Swapping residues on a minibinder for a DUF86 protein

The target was a DUF86 domain-containing protein from Caldicellulosiruptor.

Target sequence: MVKREIVTQKVENIKARLKKIRLFSDLTLEQFLEDGIAQDVVVFNLFLIVQNLIDIGNHIISDNSLGEPSSYSDIPIILKRAKILSENEMQIFKSMIQFRNIIAHEYGKIDLHIVYDIFKNKLADIELIVSKFIEYCGI

Starting binder: MSERRRLLAEVLQEQLEDFDELLEEIDEGADGFLSEEERRRERDAFAELRKRIQRMVEYLEENE

Predicted complex (target, then binder):
């Protein structure tokens, strides 16, 4: 059985990050593009969310001996192979990891229109992946 | 406005704490998926971003 306390802590961290992002949910695209504080808060909390998802996924893989990932991107693939994630959910998680890497390595090249779309329309994808982890871990 | 400025300063102060935790975790090298070069590159990038957040906090507090 996966250790629930570690997964629960990371799920709570993700929820706290989503709450911070939602402080800016009323901004229009024009307002967001001109608000450097909102941009930096949203982008960094998205990074931390994805990092927490990676950590949970890696924990599940290790505790259940599901494989040996060589990179962050291997984690969704292994979880799909183990039938914890569907094909669609695996692709969503892979896209999140790609975005996390852009934040970490190419911060000045981030397309803020994509960031706005994520925080206005795609937070449900984060919640979907979290729900799959909650379901698998029984928490 | 002053209430919104105060809220934003508080959010950014919490974010500085989150940066400090992230940087510590990077320095500890917990999972090993990143090479030493990749770890250092990410650490340096987030340290620089933290400096920008710190300046934003100072600006908000100065202009209250």
């Amino acid at each position: 059985m996966v250790k629930r306390e570690i997964v629960t802590q990371k799920v709570e961290n993700i929820k706290a990050r989503l709450k911070k992002i939602r402080l800016f949910s009323d901004l229009t695209l024009e307002q967001f593009l001109e608000d450097g504080i909102a941009q930096d808060v949203v982008v960094f909390n998205l990074f931390l969310i994805v990092q927490n998802l990676i950590d949970i996924g890696n924990h599940i893989i290790s505790d259940n001996s599901l494989g040996e990932p060589s990179s962050y991107s291997d984690i969704p693939i292994i979880l799909k192979r183990a039938k914890i994630l569907s094909e669609n959910e695996m692709q969503i998680f892979k896209s999140m990891i790609q975005f996390r890497n852009i934040i970490a390595h190419e911060y000045g090249k981030i397309d803020l229109h994509i960031v706005y779309d994520i925080f206005k329309n795609k937070l449900a994808d984060i919640e979907l992946i979290v729900s799959k982890f909650i379901e698998y871990c029984g928490i | 406005m002053s209430e919104r400025r105060r809220l934003l300063a508080e959010v950014l102060q919490e974010q500085l704490e989150d940066f400090d935790e992230l940087l510590e975790e990077i320095d500890e090298g917990a999972d090993g998926f990143l090479s030493e070069e990749e770890r250092r590159r990410e650490r340096d990038a987030f340290a620089e971003l933290r400096k920008r957040i710190q300046r934003m906090v100072e600006y908000l507090e100065e202009n209250e």

All structures and changes in binding described here came from computation, not from measurement.

The first round put lysine in place of the binder's Ile53, and predicted affinity decreased sharply. Isoleucine had rested against the target's Asp40, and lysine formed a salt bridge with it. However, the binder's nearby Arg52 lost a hydrogen bond to target Tyr107, and its Met56 left target Ile37. The new charge pair apparently did not repay the disruption around it.

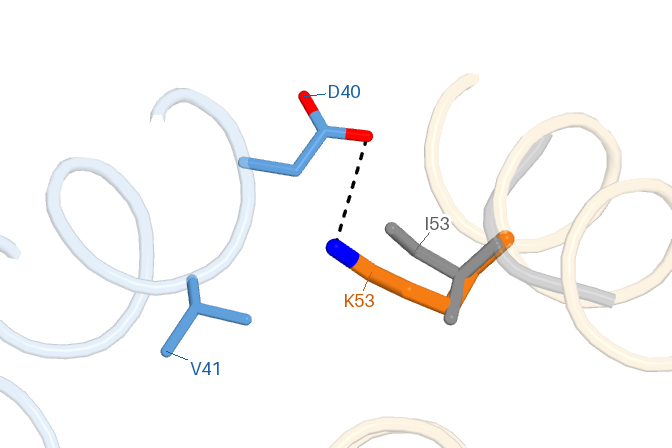
Lysine in place of Ile53 near target Asp40 and Val41, with the old side chain gray, the new one orange and target residues blue. Dashes in these pictures mark polar contacts in a single prediction; the text counts only contacts that most of the models share.

Phenylalanine in place of Arg4, in the binder's first helix, was computed to be unfavorable. Arginine had made a salt bridge with the target's Asp35, whereas the uncharged ring found no lasting partner.

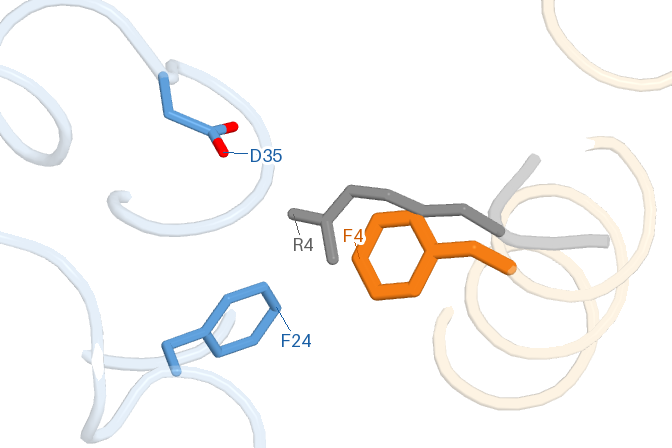
Phenylalanine in place of Arg4, with target Phe24 and Asp35.

With phenylalanine in place of Glu14, on the same helix, predicted affinity was about unchanged. A salt bridge to target Lys20 gave way to a backbone hydrogen bond with target Arg17, and the binder settled differently, gaining some contacts and losing others. These may have balanced out. The starting design remained the baseline.

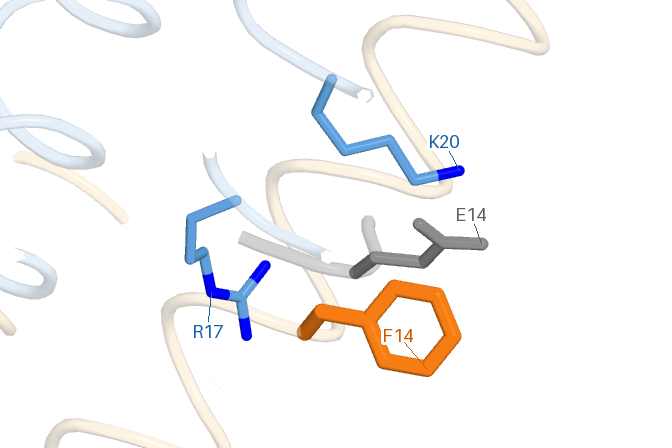
Phenylalanine in place of Glu14, with target Arg17 and Lys20.

Isoleucine in place of Leu34, in the loop between the binder's helices, made the design less likely to bind, by the model. Leucine had lain against target Tyr72, which isoleucine only grazed. The two are equal in size, so branching closer to the backbone probably spoiled the fit.

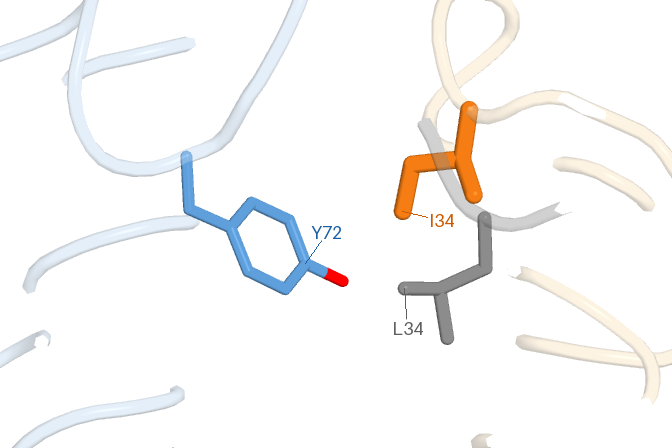
Isoleucine in place of Leu34, with target Tyr72.

Next door in the loop, histidine in place of Phe33 was expected to give a much weaker binder. Phenylalanine had nestled among the target's Asn58, Pro69, Ser70, Ser71, Tyr72 and Ile75. Histidine hydrogen-bonded to Asn58 and the Pro69 backbone but lost touch with the rest, suggesting that filling this site mattered more than adding polar bonds.

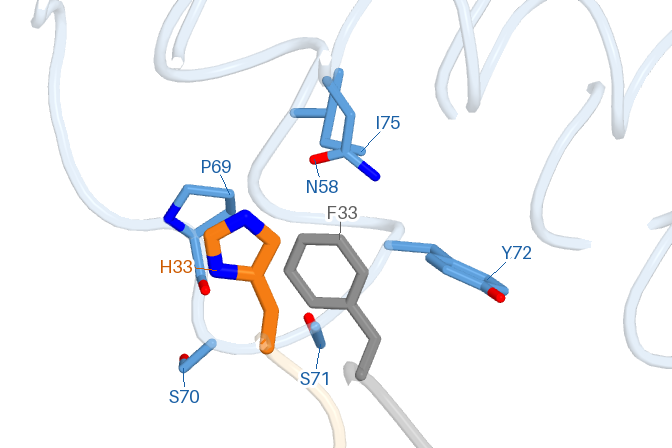
Histidine in place of Phe33, with target Asn58, Pro69, Ser70, Ser71, Tyr72 and Ile75.

Valine in place of Leu22, in the first helix, decreased predicted affinity greatly. Leucine had reached the target's Phe44 and Phe47. The shorter valine met target Gln51 instead, and the binder moved on the surface. Leucine's nonpolar reach to those two rings seemed to help hold the helix in position.

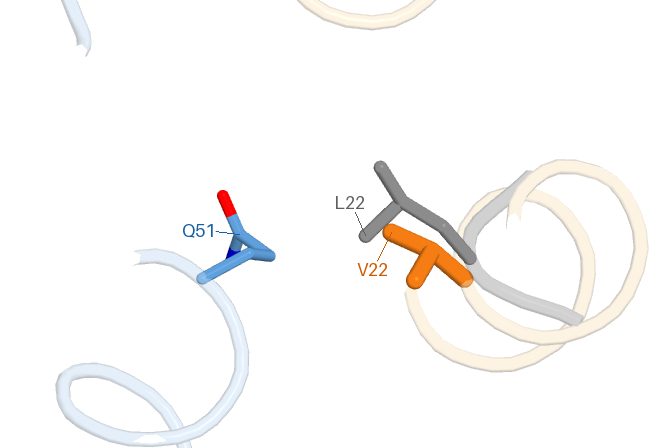
Valine in place of Leu22 beside target Gln51, with the old binder laid onto the new pose.

A round with tryptophan in place of the binder's Phe19 left the design far less likely to bind, by the model. The larger side chain kept target Phe44 and added Phe47 and Leu48, but the binder's Gln15 lost its packing against target Val41 and Phe44, and its Leu12 left target Ile37. The double ring may have gained its contacts by displacing neighbors along the helix.

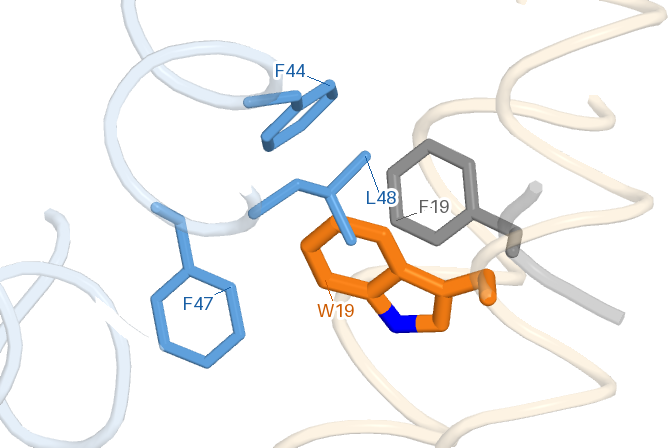
Tryptophan in place of Phe19, with target Phe44, Phe47 and Leu48.

In the second helix, tyrosine in place of Glu42 was computed to be highly unfavorable. Glutamate had formed a salt bridge with target Arg100, hydrogen-bonded to His105 and fitted against both Ala104 and His105. With tyrosine the binder could not be placed reliably, so its contacts were uncertain. Lost charge and added bulk were both plausible causes.

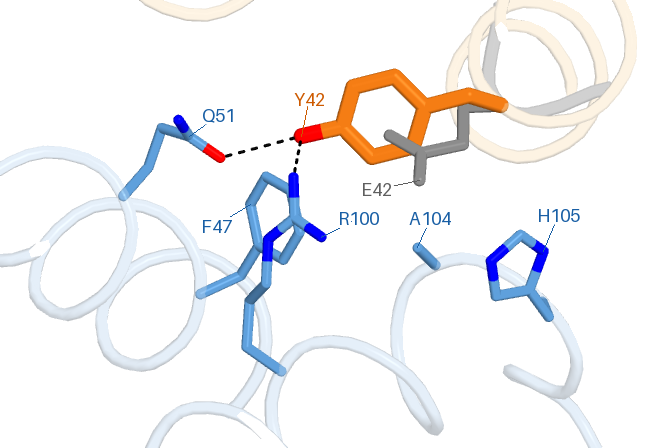
Tyrosine in place of Glu42, with target Phe47, Gln51, Arg100, Ala104 and His105.

Glutamine in place of the same Glu42 decreased predicted affinity. It made only faint contact with target Arg100, Ala104 and His105, and the binder's loop lost some hold on target Asn58 and Tyr72. Since glutamine has nearly the shape of glutamate, this pointed to the negative charge as important.

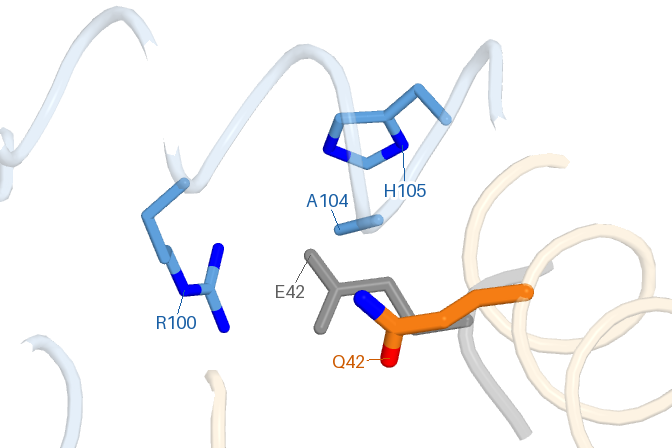
Glutamine in place of Glu42, with target Arg100, Ala104 and His105.

The design with histidine in place of Leu22 was expected to be a far weaker binder. Like valine, histidine traded the target's Phe44 and Phe47 for Gln51. A polar ring was apparently no better a substitute for leucine than a short nonpolar branch.

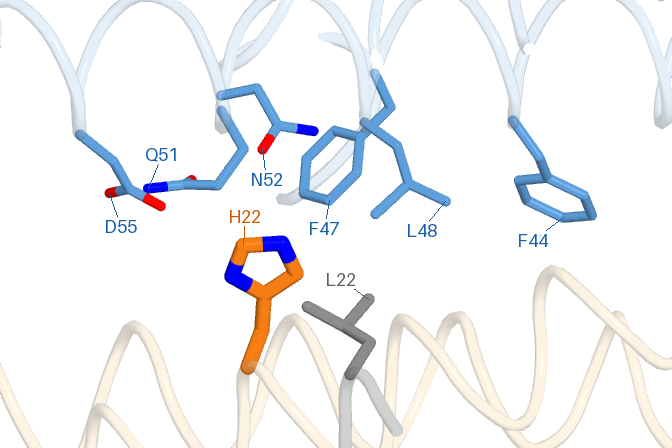
Histidine in place of Leu22, with target Phe44, Phe47, Leu48, Gln51, Asn52 and Asp55.

Histidine in place of Met56, in the second helix, increased predicted affinity. Methionine had leaned on target Ile37. Histidine preserved that contact and added a hydrogen bond to target Asp40, probably suiting a spot where a nonpolar side chain sits near an acidic one. This design became the baseline.

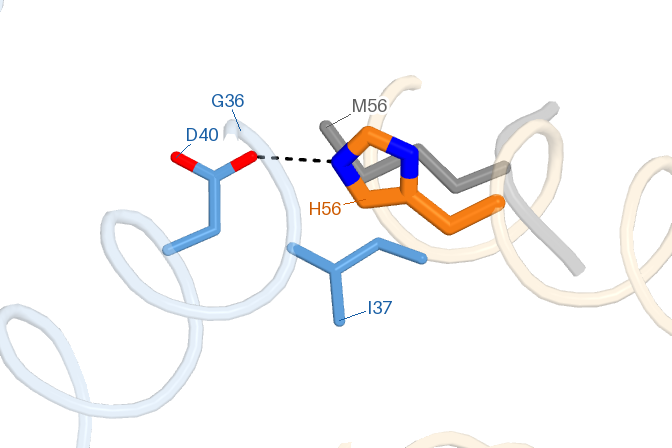
Histidine in place of Met56, with target Gly36, Ile37 and Asp40.

On that baseline, methionine in place of the first helix's Leu12 was computed to be unfavorable. It retained leucine's contact with target Ile37 and also reached Val41, so the contacts did not explain the outcome.

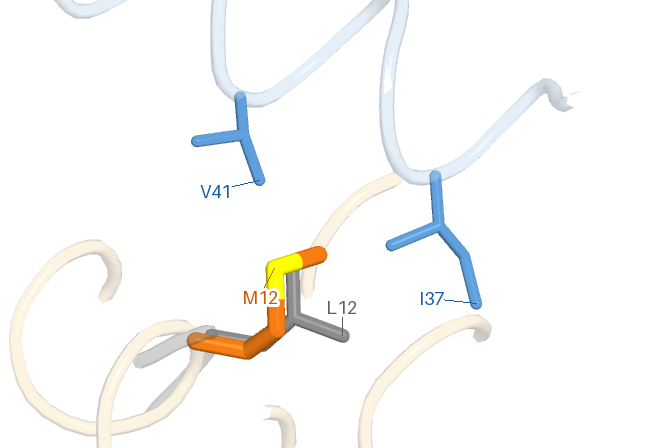
Methionine in place of Leu12, with target Ile37 and Val41.

Alanine in place of Leu60, toward the end of the second helix, made binding less likely, by the model. In the baseline, leucine touched target Ile37. Alanine had no persistent contact, presumably because a lone methyl group was too short.

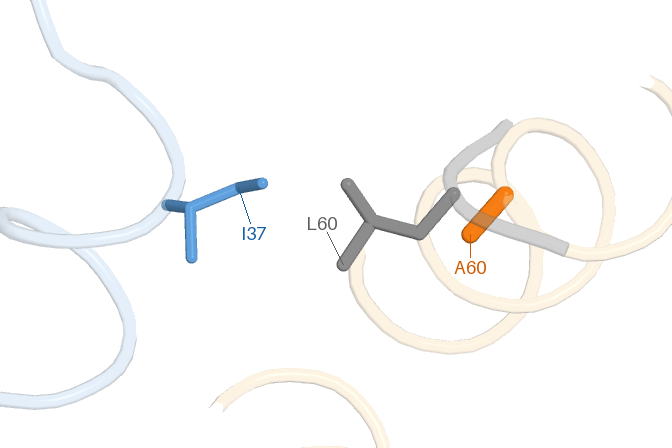
Alanine in place of Leu60, with target Ile37.

With valine in place of the binder's Glu42, predicted affinity decreased steeply. Valine still touched target Ala104 but gave up the salt bridge to Arg100 and the hydrogen bond to His105. New contacts elsewhere did not compensate. As with tyrosine and glutamine, the missing negative charge was a likely cause.

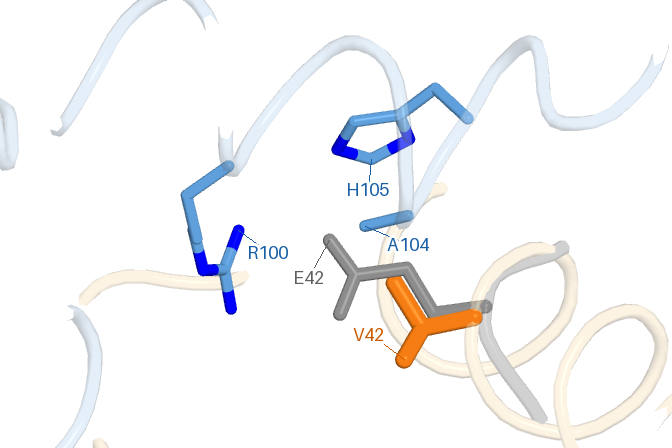
Valine in place of Glu42, with target Arg100, Ala104 and His105.

One helical turn along, leucine in place of Phe46 was expected to yield a weaker binder. Phenylalanine had spanned the target's Phe44, Phe47 and Ala104, while leucine kept only Phe47. The binder's Glu42 also lost His105 on the target, and its Leu22 lost Phe44. The broad ring seemed to support its neighbors' contacts as well as its own.

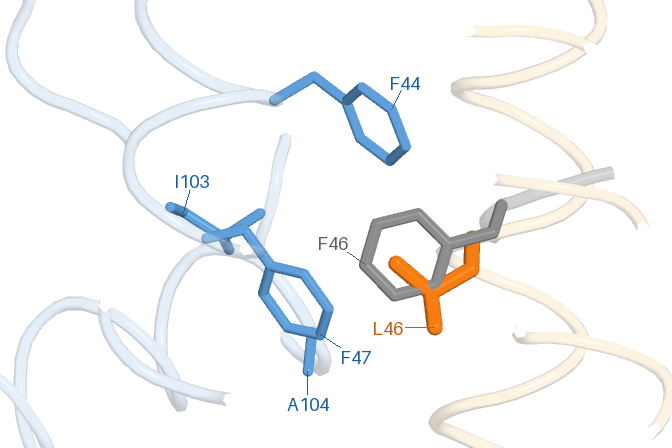
Leucine in place of Phe46, with target Phe44, Phe47, Ile103 and Ala104.

Threonine in place of Ala45, also in the second helix, was computed to be favorable. Alanine had only brushed target Ala104. Threonine, with an extra methyl and a hydroxyl, fitted against that residue and hydrogen-bonded to its backbone, which likely explained the gain. The binder's Arg41 also met target His105, although its Arg52 left target Tyr107. The swap joined His56 in the baseline.

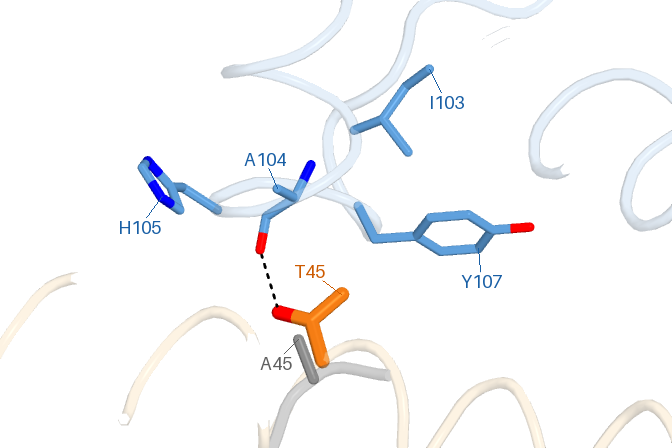
Threonine in place of Ala45, with target Ile103, Ala104, His105 and Tyr107.

Predicted affinity decreased with alanine in place of Val11, in the first helix. Valine had sat against target Val41, whereas alanine lost it and merely skimmed target Leu23. The smaller side chain probably left this nonpolar patch underfilled, despite contacts gained elsewhere.

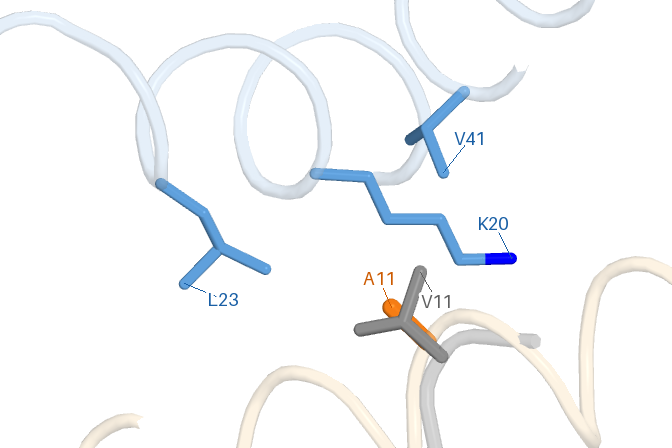
Alanine in place of Val11, with target Lys20, Leu23 and Val41.

Tyrosine in place of the binder's Phe19 made the design more likely to bind, by the model, and was kept. The ring stayed against target Phe44, and the binder's Gln15 gained a hydrogen bond to the backbone of target Asp40. The added hydroxyl showed no bond of its own to the target, so the benefit may have been indirect. Unlike tryptophan, tyrosine left Gln15's packing intact.

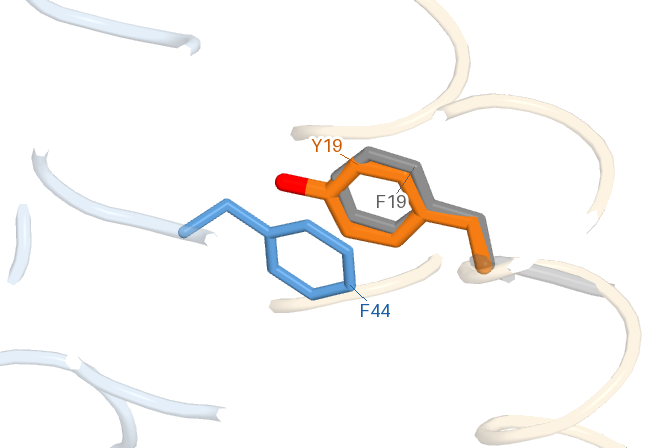
Tyrosine in place of Phe19, with target Phe44.

The best design overall carried histidine in place of Met56, threonine in place of Ala45 and tyrosine in place of Phe19. It had a confidently modelled interface and was expected to be a much stronger binder than the starting design.

Final binder: MSERRRLLAEVLQEQLEDYDELLEEIDEGADGFLSEEERRRERDTFAELRKRIQRHVEYLEENE

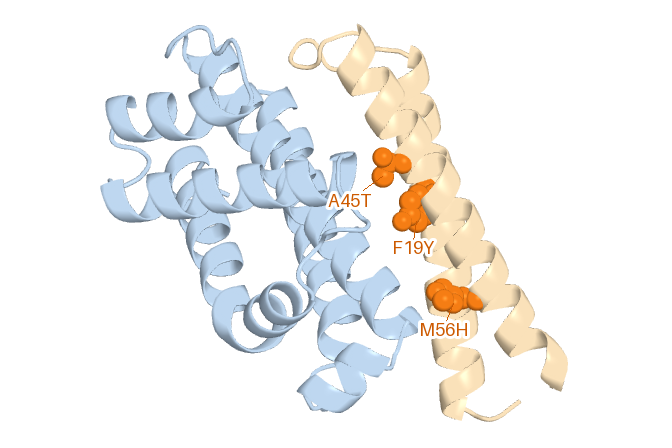
The whole final complex, with the target pale blue, the binder pale orange and the side chains that differ from the start as orange spheres.

For this target, the predictions favored well-fitted nonpolar and aromatic side chains. Around target Phe44 and Phe47, that meant leucine at binder position 22, phenylalanine at 46 and a single aromatic ring at 19, preferably tyrosine. The loop did best with Phe33 against target Asn58 and Pro69 through Tyr72, and Leu34 beside Tyr72. The binder's Val11, Leu12, Ile53 and Leu60 were worth keeping along the target's Ile37, Asp40 and Val41.

Among polar contacts, the predictions favored glutamate at binder position 42 facing target Arg100 and His105, and arginine at 4, which paired with target Asp35 at the start. Glu14's charge appeared dispensable. Histidine at 56 and threonine at 45 added hydrogen bonds, to target Asp40 and the Ala104 backbone, while maintaining or improving packing. The changes to avoid were removing the charge at 42, shrinking the nonpolar anchors, crowding position 19 with tryptophan, and trading packing for polar groups at 22, 33 or 53.